Side-chain substitutions in a minibinder against a DUF1841 domain-containing protein

The binder covered a mostly helical surface of the DUF1841 domain-containing protein from Gammaproteobacteria. Isoleucine, leucine, valine and phenylalanine side chains made up much of this surface, alongside polar residues, several acidic ones and a lysine. The binder was a helical miniprotein of 81 residues. All structures and effects on binding were computed rather than measured.

Target sequence: MDKYDPANPIGSEEWLALDEAKQIELVRDFHAELDLEMPVDALSIHLSIHVIVENQLAMGVELIPETIAKLTRQGLNRHEAIHVIGAILSEDIFDLVKGNIEEFSPTKYRRRLEKITAKRWLKGKY

Starting binder sequence: MTRSERVIEELVRELRAENVPERAIEAARKIAAALGDMGRRILYVIMGFAAHEARESREAGDIEYAEGLEKVVEIIERMLQ

Modelled complex:
């Protein structure tokens, strides 16, 4: 695999056969071409989130493929849909690390995935 | 024992050998518990969140937690070499 393109994924078996360092490298290279400026730690989380969501998609984790399909039908591209899922997951992980919650709640996470829409995402929390 | 669990136990051993505070060790464990079996990818995830929270904690004046999380990042970087 020469390049990662979140809009044009490779086959699930091919993606899962890559070792973790290669997956991170490919995702990093894609984002470097976008010329985004962000702090090193924020970029690290961003790259990790891409890898998490792509692996969940390749493995067929419950609700993940369905959420991507829903968001793309509603007008987001695949890259944006990955960011939506990543944002929801990251919020819960930050709450854990800050001590705001004691345990990750799969039930709350699944409910948030079920409720999110492209319209809600694009409106943000204005 | 899953691959992620094996990786996390190795990380915890390294952190304790360097006297990293338990609060920072538990942060790493909580991240791993949230994500299921990621294999060694879990190290990249923990590193990213630890680095971010270290910066936030330092800005908030929680220097001991920040230093613990910075050590987590350092040890993970060593494990990934």
């Amino acid at each position: 695999m020469d390049k990662y393109d979140p809009a044009n994924p490779i086959g699930s078996e091919e993606w899962l056969a890559l070792d973790e360092a290669k997956q991170i490298e490919l995702v990093r290279d894609f984002h470097a071409e976008l010329d985004l400026e962000m702090p090193v730690d924020a970029l690290s989380i961003h790259l990790s989130i891409h890898v998490i969501v792509e692996n969940q998609l390749a493995m067929g984790v419950e609700l993940i493929p369905e959420t991507i399909a829903k968001l793309t039908r509603q007008g987001l591209n695949r890259h944006e849909a990955i960011h939506v899922i990543g944002a929801i997951l990251s919020e819960d992980i930050f709450d854990l690390v800050k001590g705001n919650i004691e345990e990750f709640s799969p039930t709350k996470y699944r409910r948030r995935l079920e409720k999110i829409t492209a319209k809600r995402w694009l409106k943000g929390k204005y | 024992m899953t691959r992620s669990e094996r990786v996390i136990e190795e990380l915890v051993r390294e952190l304790r050998a360097e006297n990293v505070p338990e609060r920072a060790i538990e942060a790493a464990r909580k991240i791993a518990a949230a994500l299921g079996d990621m294999g060694r990818r879990i190290l990249y995830v923990i590193m990213g969140f630890a680095a971010h929270e270290a910066r936030e904690s330092r800005e908030a004046g929680d220097i001991e937690y920040a230093e613990g999380l910075e050590k987590v990042v350092e040890i993970i970087e060593r494990m990934l070499q």

Each step made substitutions in the current lead, the best binder so far, which at first was the starting design.

In step 1, E56→I was predicted to be tolerated, with no clear change in affinity. In helix 3 of the binder, E56 had formed a salt bridge with target K98, whereas the uncharged isoleucine only grazed that lysine. The ion pair therefore seemed to contribute little. The substitution was not kept.

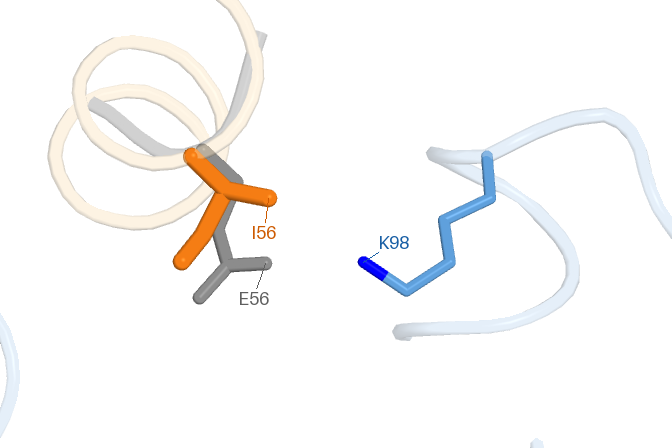
E56→I beside target K98, with the old side chain in gray, the new one in orange and the target residue in blue. Only one of the repeated predictions is pictured each time, with dashes for its possible hydrogen bonds; the text counts only contacts that most of the models share.

Step 2, H52→F, left predicted affinity about the same and was not adopted. Like the histidine, the phenylalanine lay against target D41, I45 and F94, and it also reached A42. Elsewhere in helix 3, binder R41 and Y44 lost their packing against target N55 and A21, respectively. Either ring appeared able to cover this partly hydrophobic spot.

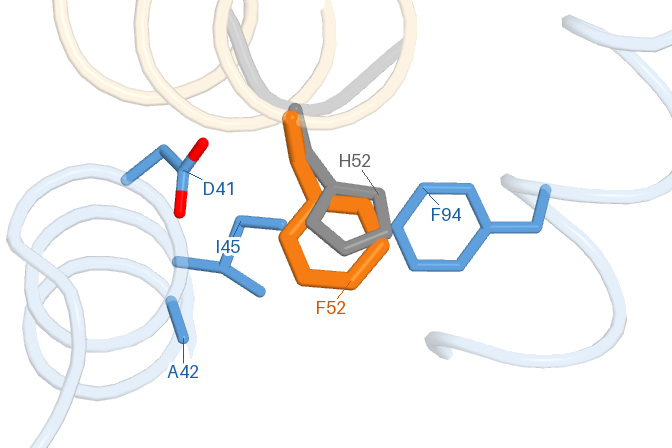
H52→F with target D41, A42, I45 and F94.

The pair R41→K/A51→S in step 3 was expected to neither help nor hurt. Binder R41 had rested against target E20, V51 and N55 and hydrogen-bonded to Q23 and N55. Lysine touched E20, Q23 and V51 without those bonds, and binder Y44 lost contact with target A21. Position 51, also in helix 3, only brushed target D41 as either residue. The arginine's hydrogen bonds seemed dispensable here, and the current lead was unchanged.

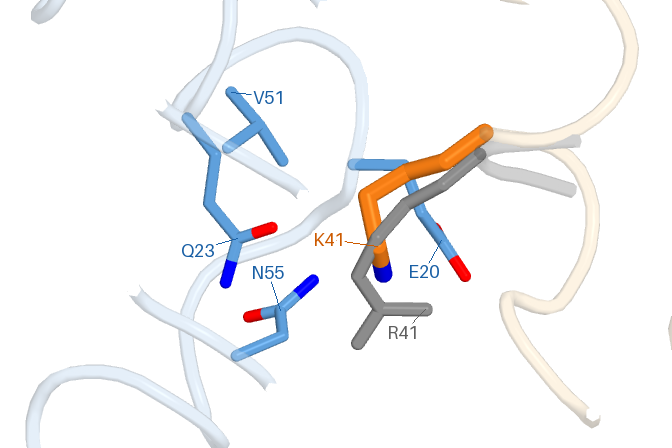
R41→K with target E20, Q23, V51 and N55.

Step 4 combined R40→K/H52→F, which was predicted to be neutral. Near the start of helix 3, lysine lay against target E20 as arginine had, preserving a positive charge beside the acid, while F52 again added target A42. Binder F49 gained contact with target I49, and the salt bridge from binder E56 to target K98 disappeared. Neither substitution was carried forward.

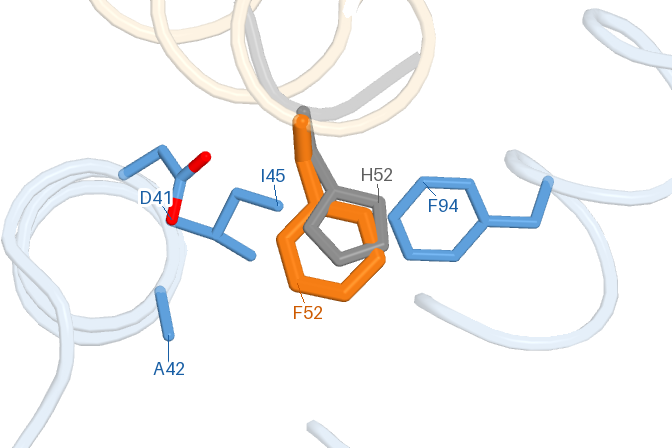
H52→F, one of the two substitutions in step 4, with target D41, A42, I45 and F94.

With K30→M in step 5, predicted affinity decreased sharply, and the variant was dropped. Both side chains reached from helix 2 to target L96, so the contacts did not explain the loss. One possibility was that the lysine's positive charge complemented nearby target E102, which a neutral methionine could not do.

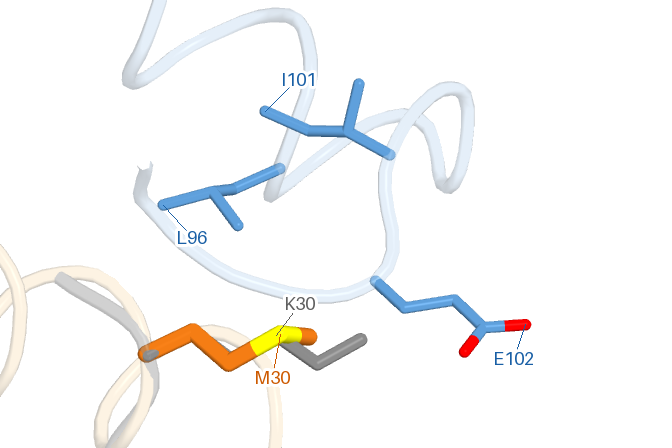
K30→M with target L96, I101 and E102.

In step 6, R41→Y/Y44→T was predicted to be tolerated but brought no gain, and it was not kept. Binder Y44 had covered target E20, A21 and I24 and made a backbone hydrogen bond to S48, whereas the small threonine scarcely reached S48. The new Y41 contacted target E20, I24, S48 and V51 and hydrogen-bonded to the S48 backbone, so one tyrosine may have stood in for the other. Binder R40 left target E20, binder R3 formed a salt bridge with it, and binder F49 gained target I49.

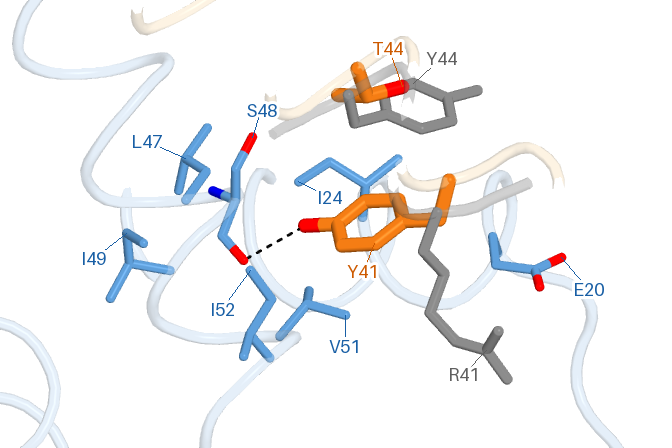
R41→Y/Y44→T with target residues including E20, I24, S48 and V51.

Step 7, R41→Y/F49→I, was expected to hurt binding greatly and was discarded. Y41 touched target E20, I24 and V51 and hydrogen-bonded to Q23. In the middle of helix 3, F49 had sat among target I45, S90, I93 and F94, and isoleucine exchanged S90 for V97. Binder L35 also lost target L89, and binder Y44 lost target E20 and A21. A branched side chain may have filled the hydrophobic site less well than a flat ring, although crowding between Y41 and Y44 could also have contributed.

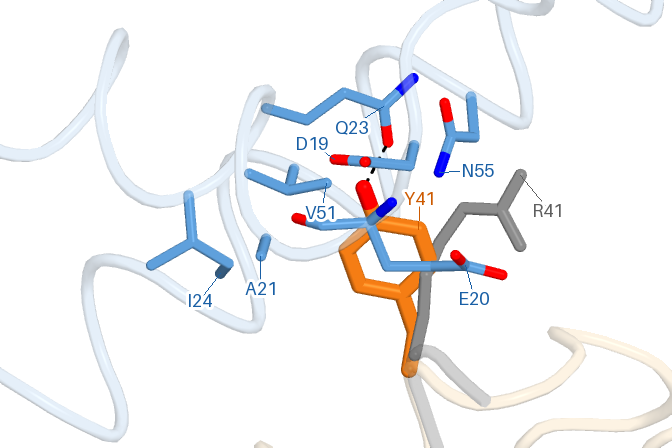
R41→Y with target residues including E20, Q23, I24, V51 and N55.

F49→D, alone in step 8, was predicted to be severely damaging and was not kept. The binder could no longer be placed reliably on the target, so no new contacts could be assigned. The likely cause was the replacement of a large nonpolar ring with a short, charged group, which would be costly to bury among target I45, I93 and F94.

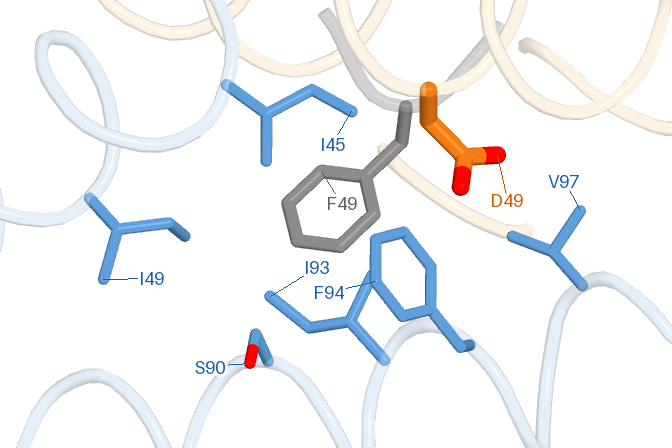
F49→D with target I45, I49, S90, I93, F94 and V97.

Step 9 introduced V45→Q/E56→Y, and predicted affinity decreased steeply. In the current lead, V45 of helix 3 met target I52 and E56 paired with target K98, but the variant had no dependable binding geometry and was set aside. A polar amide against I52 was a plausible cause, since the salt bridge had seemed expendable in step 1. An effect of the bulky tyrosine could not be excluded.

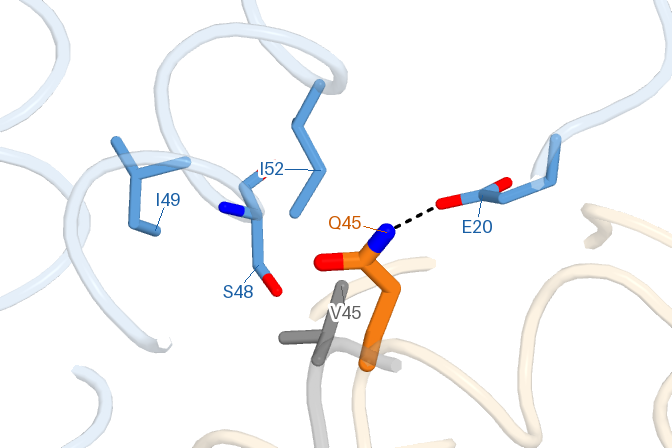
V45→Q with target E20, S48, I49 and I52.

In step 10, R55→Y/E56→D was predicted to be advantageous, and this variant became the current lead. Late in helix 3, R55 had formed a salt bridge with target D41, whereas tyrosine made no persistent target contact. The shorter D56 kept the bridge to target K98. Binder M38, F49 and E53 gained packing against target M59, I49 and K98, respectively, while binder L35 lost target I52 and binder Y44 lost target A21 and its hydrogen bond to S48. The benefit may have come from a small resettling of the interface, and it could not be assigned to either substitution.

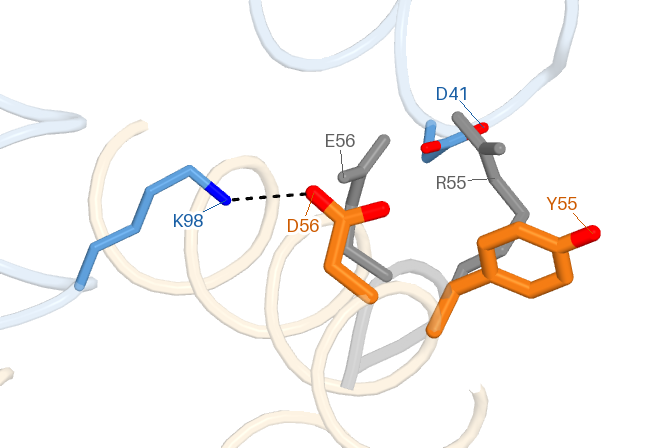
R55→Y/E56→D with target D41 and K98.

Step 11 added E53→R, which increased predicted affinity greatly and was carried forward in the current lead. This helix 3 residue lay against target V97 and K98 before and after, but its salt bridge with K98 gave way to two positive charges close together. Binder L35 regained target I52, and binder M38 gained target N55. Binder L35 and H52 lost target L89 and D41, respectively, and binder D56 lost its bridge to K98. The local contacts did not explain the gain, though release from K98 may have allowed a better fit elsewhere.

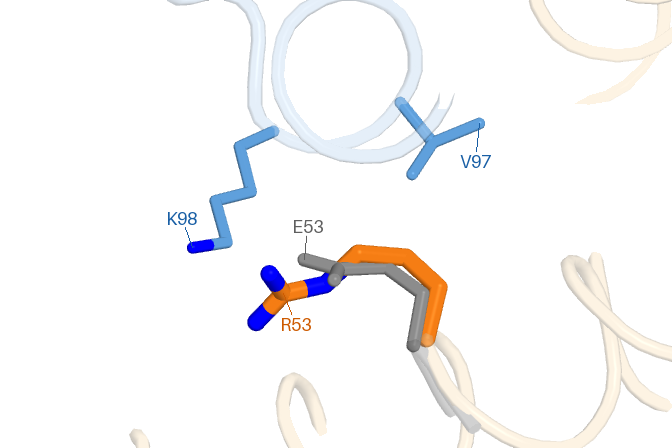
E53→R with target V97 and K98.

R40→K, alone in step 12, made no appreciable difference to predicted affinity and was not adopted. In the current lead, binder R40 both touched target E20 and formed a salt bridge with it, and lysine kept only the packing. As in step 4, either long, basic side chain appeared adequate.

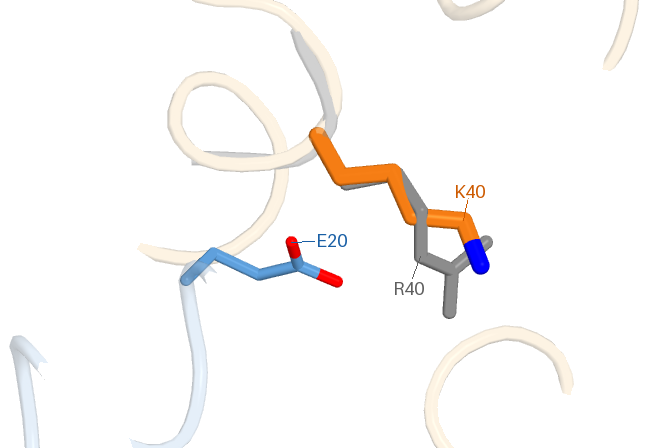
R40→K beside target E20.

Step 13, F49→L/Y65→R, was predicted to be highly damaging, and the current lead stood. F49 had contacted target I45, I49, S90, I93 and F94, while Y65 in helix 4 had hydrogen-bonded to the backbone of target V97. Modelling gave no trustworthy arrangement for the variant. The result was consistent with a need for the ring at position 49, even over another hydrophobic residue, but the loss of Y65 may also have mattered.

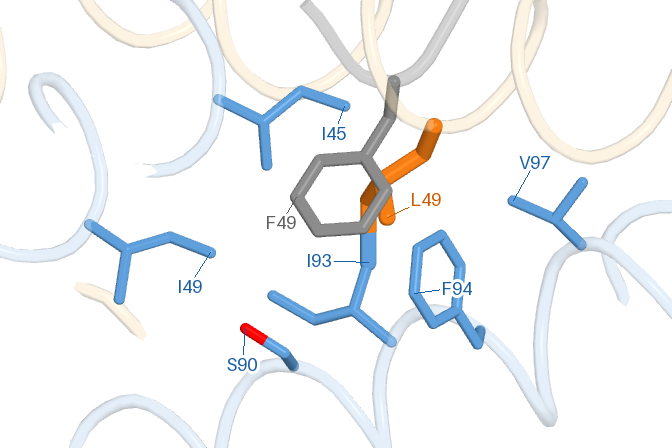
F49→L with target I45, I49, S90, I93, F94 and V97.

For M38→A/Y44→E in step 14, predicted affinity decreased by a large margin, and the pair was rejected. From the loop before helix 3, M38 had spanned target I52, N55, Q56 and M59, of which alanine reached only I52. Y44 had covered target E20 and I24, whereas glutamate merely skimmed I24 and S48. Binder R40 and R41 rearranged, gaining hydrogen bonds to target E20 but losing the E20 salt bridge and the N55 hydrogen bond, and binder K30 stopped packing against target E102. Both substitutions removed nonpolar surface, and either could have caused the decline.

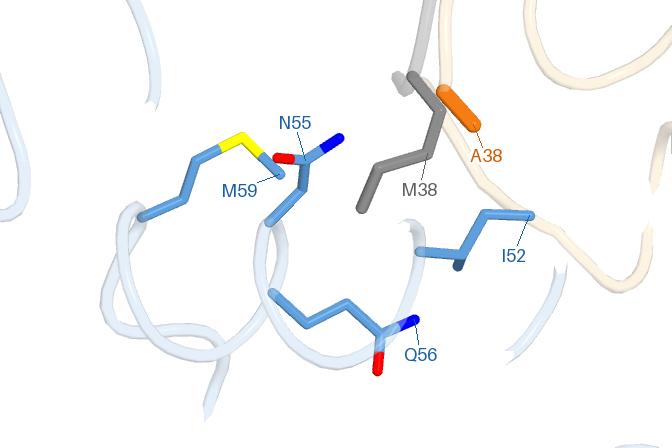
M38→A with target I52, N55, Q56 and M59.

Step 15 restored the starting residue with D56→E and was predicted to be tolerated, without benefit. D56 had no lasting target contact in the current lead, and the longer glutamate only just reached target K98. Binder H52 gained a hydrogen bond to target D41, while binder K30 lost packing against target E102. Position 56 again appeared peripheral, and aspartate was retained.

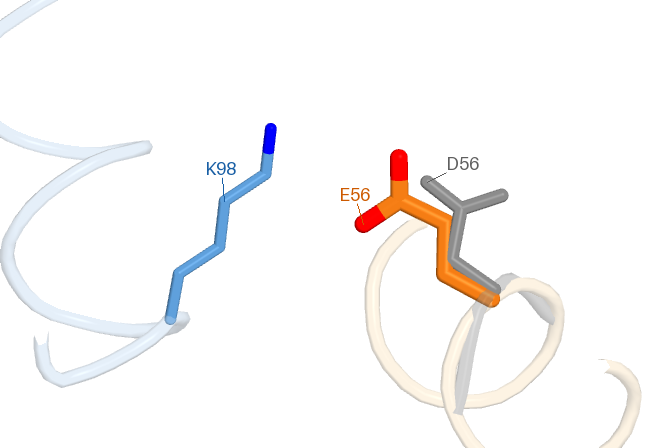
D56→E beside target K98.

In step 16, Y44→T alone was expected to hurt binding severely and was not kept. It removed the ring that lay over target E20 and I24, and the modelled complex became uncertain. The same substitution had been tolerated alongside R41→Y in step 6, which supported the idea that Y41 had supplied a replacement ring, although the two backgrounds also differed at positions 53, 55 and 56.

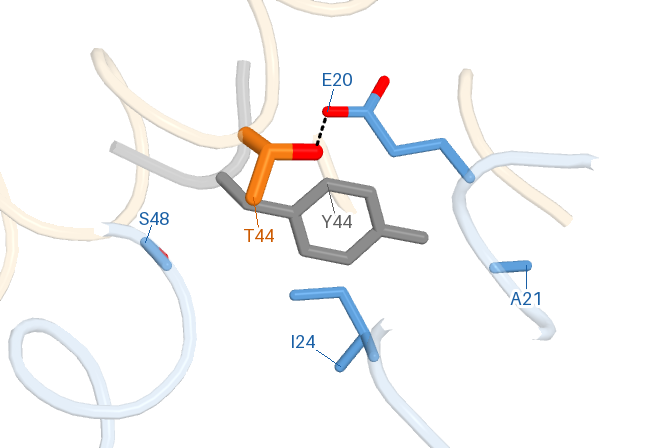
Y44→T with target E20, A21, I24 and S48.

The best design overall was that of step 11, carrying E53→R/R55→Y/E56→D. Its predicted affinity was far higher than that of the starting design, and its interface was modelled with confidence.

Final binder sequence: MTRSERVIEELVRELRAENVPERAIEAARKIAAALGDMGRRILYVIMGFAAHRAYDSREAGDIEYAEGLEKVVEIIERMLQ

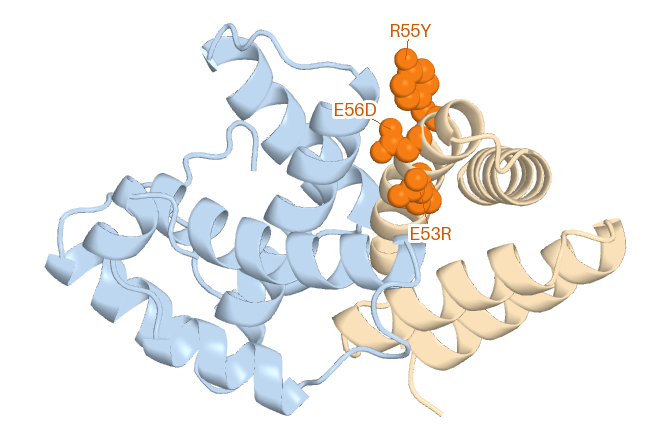
The final complex, with the target in pale blue, the binder in pale orange and the side chains that differ from the start as orange spheres.

Taken together, the predictions favored a binder that covered the target's hydrophobic surface with large, well-fitting side chains. They favored phenylalanine at binder position 49, among target I45, I49, I93 and F94, and tyrosine at 44, over target E20 and I24. They also favored lysine at 30, which in the final model formed a salt bridge with target E102 and a hydrogen bond to its backbone. Support for a long nonpolar residue at 38, a compact one at 45 and tyrosine at 65 came only from paired substitutions. Binder I31, A34 and L35 added hydrophobic contacts but were not varied.

Near target K98, the predictions preferred arginine to glutamate at binder position 53, in a design already carrying Y55 and D56, despite the loss of salt bridges. They accepted either arginine or lysine at 40 and 41, histidine or phenylalanine at 52, and several residues at 56. They weighed against an acid at 49, methionine in place of the charge at 30, and a small residue at 44 without another ring nearby to cover target I24.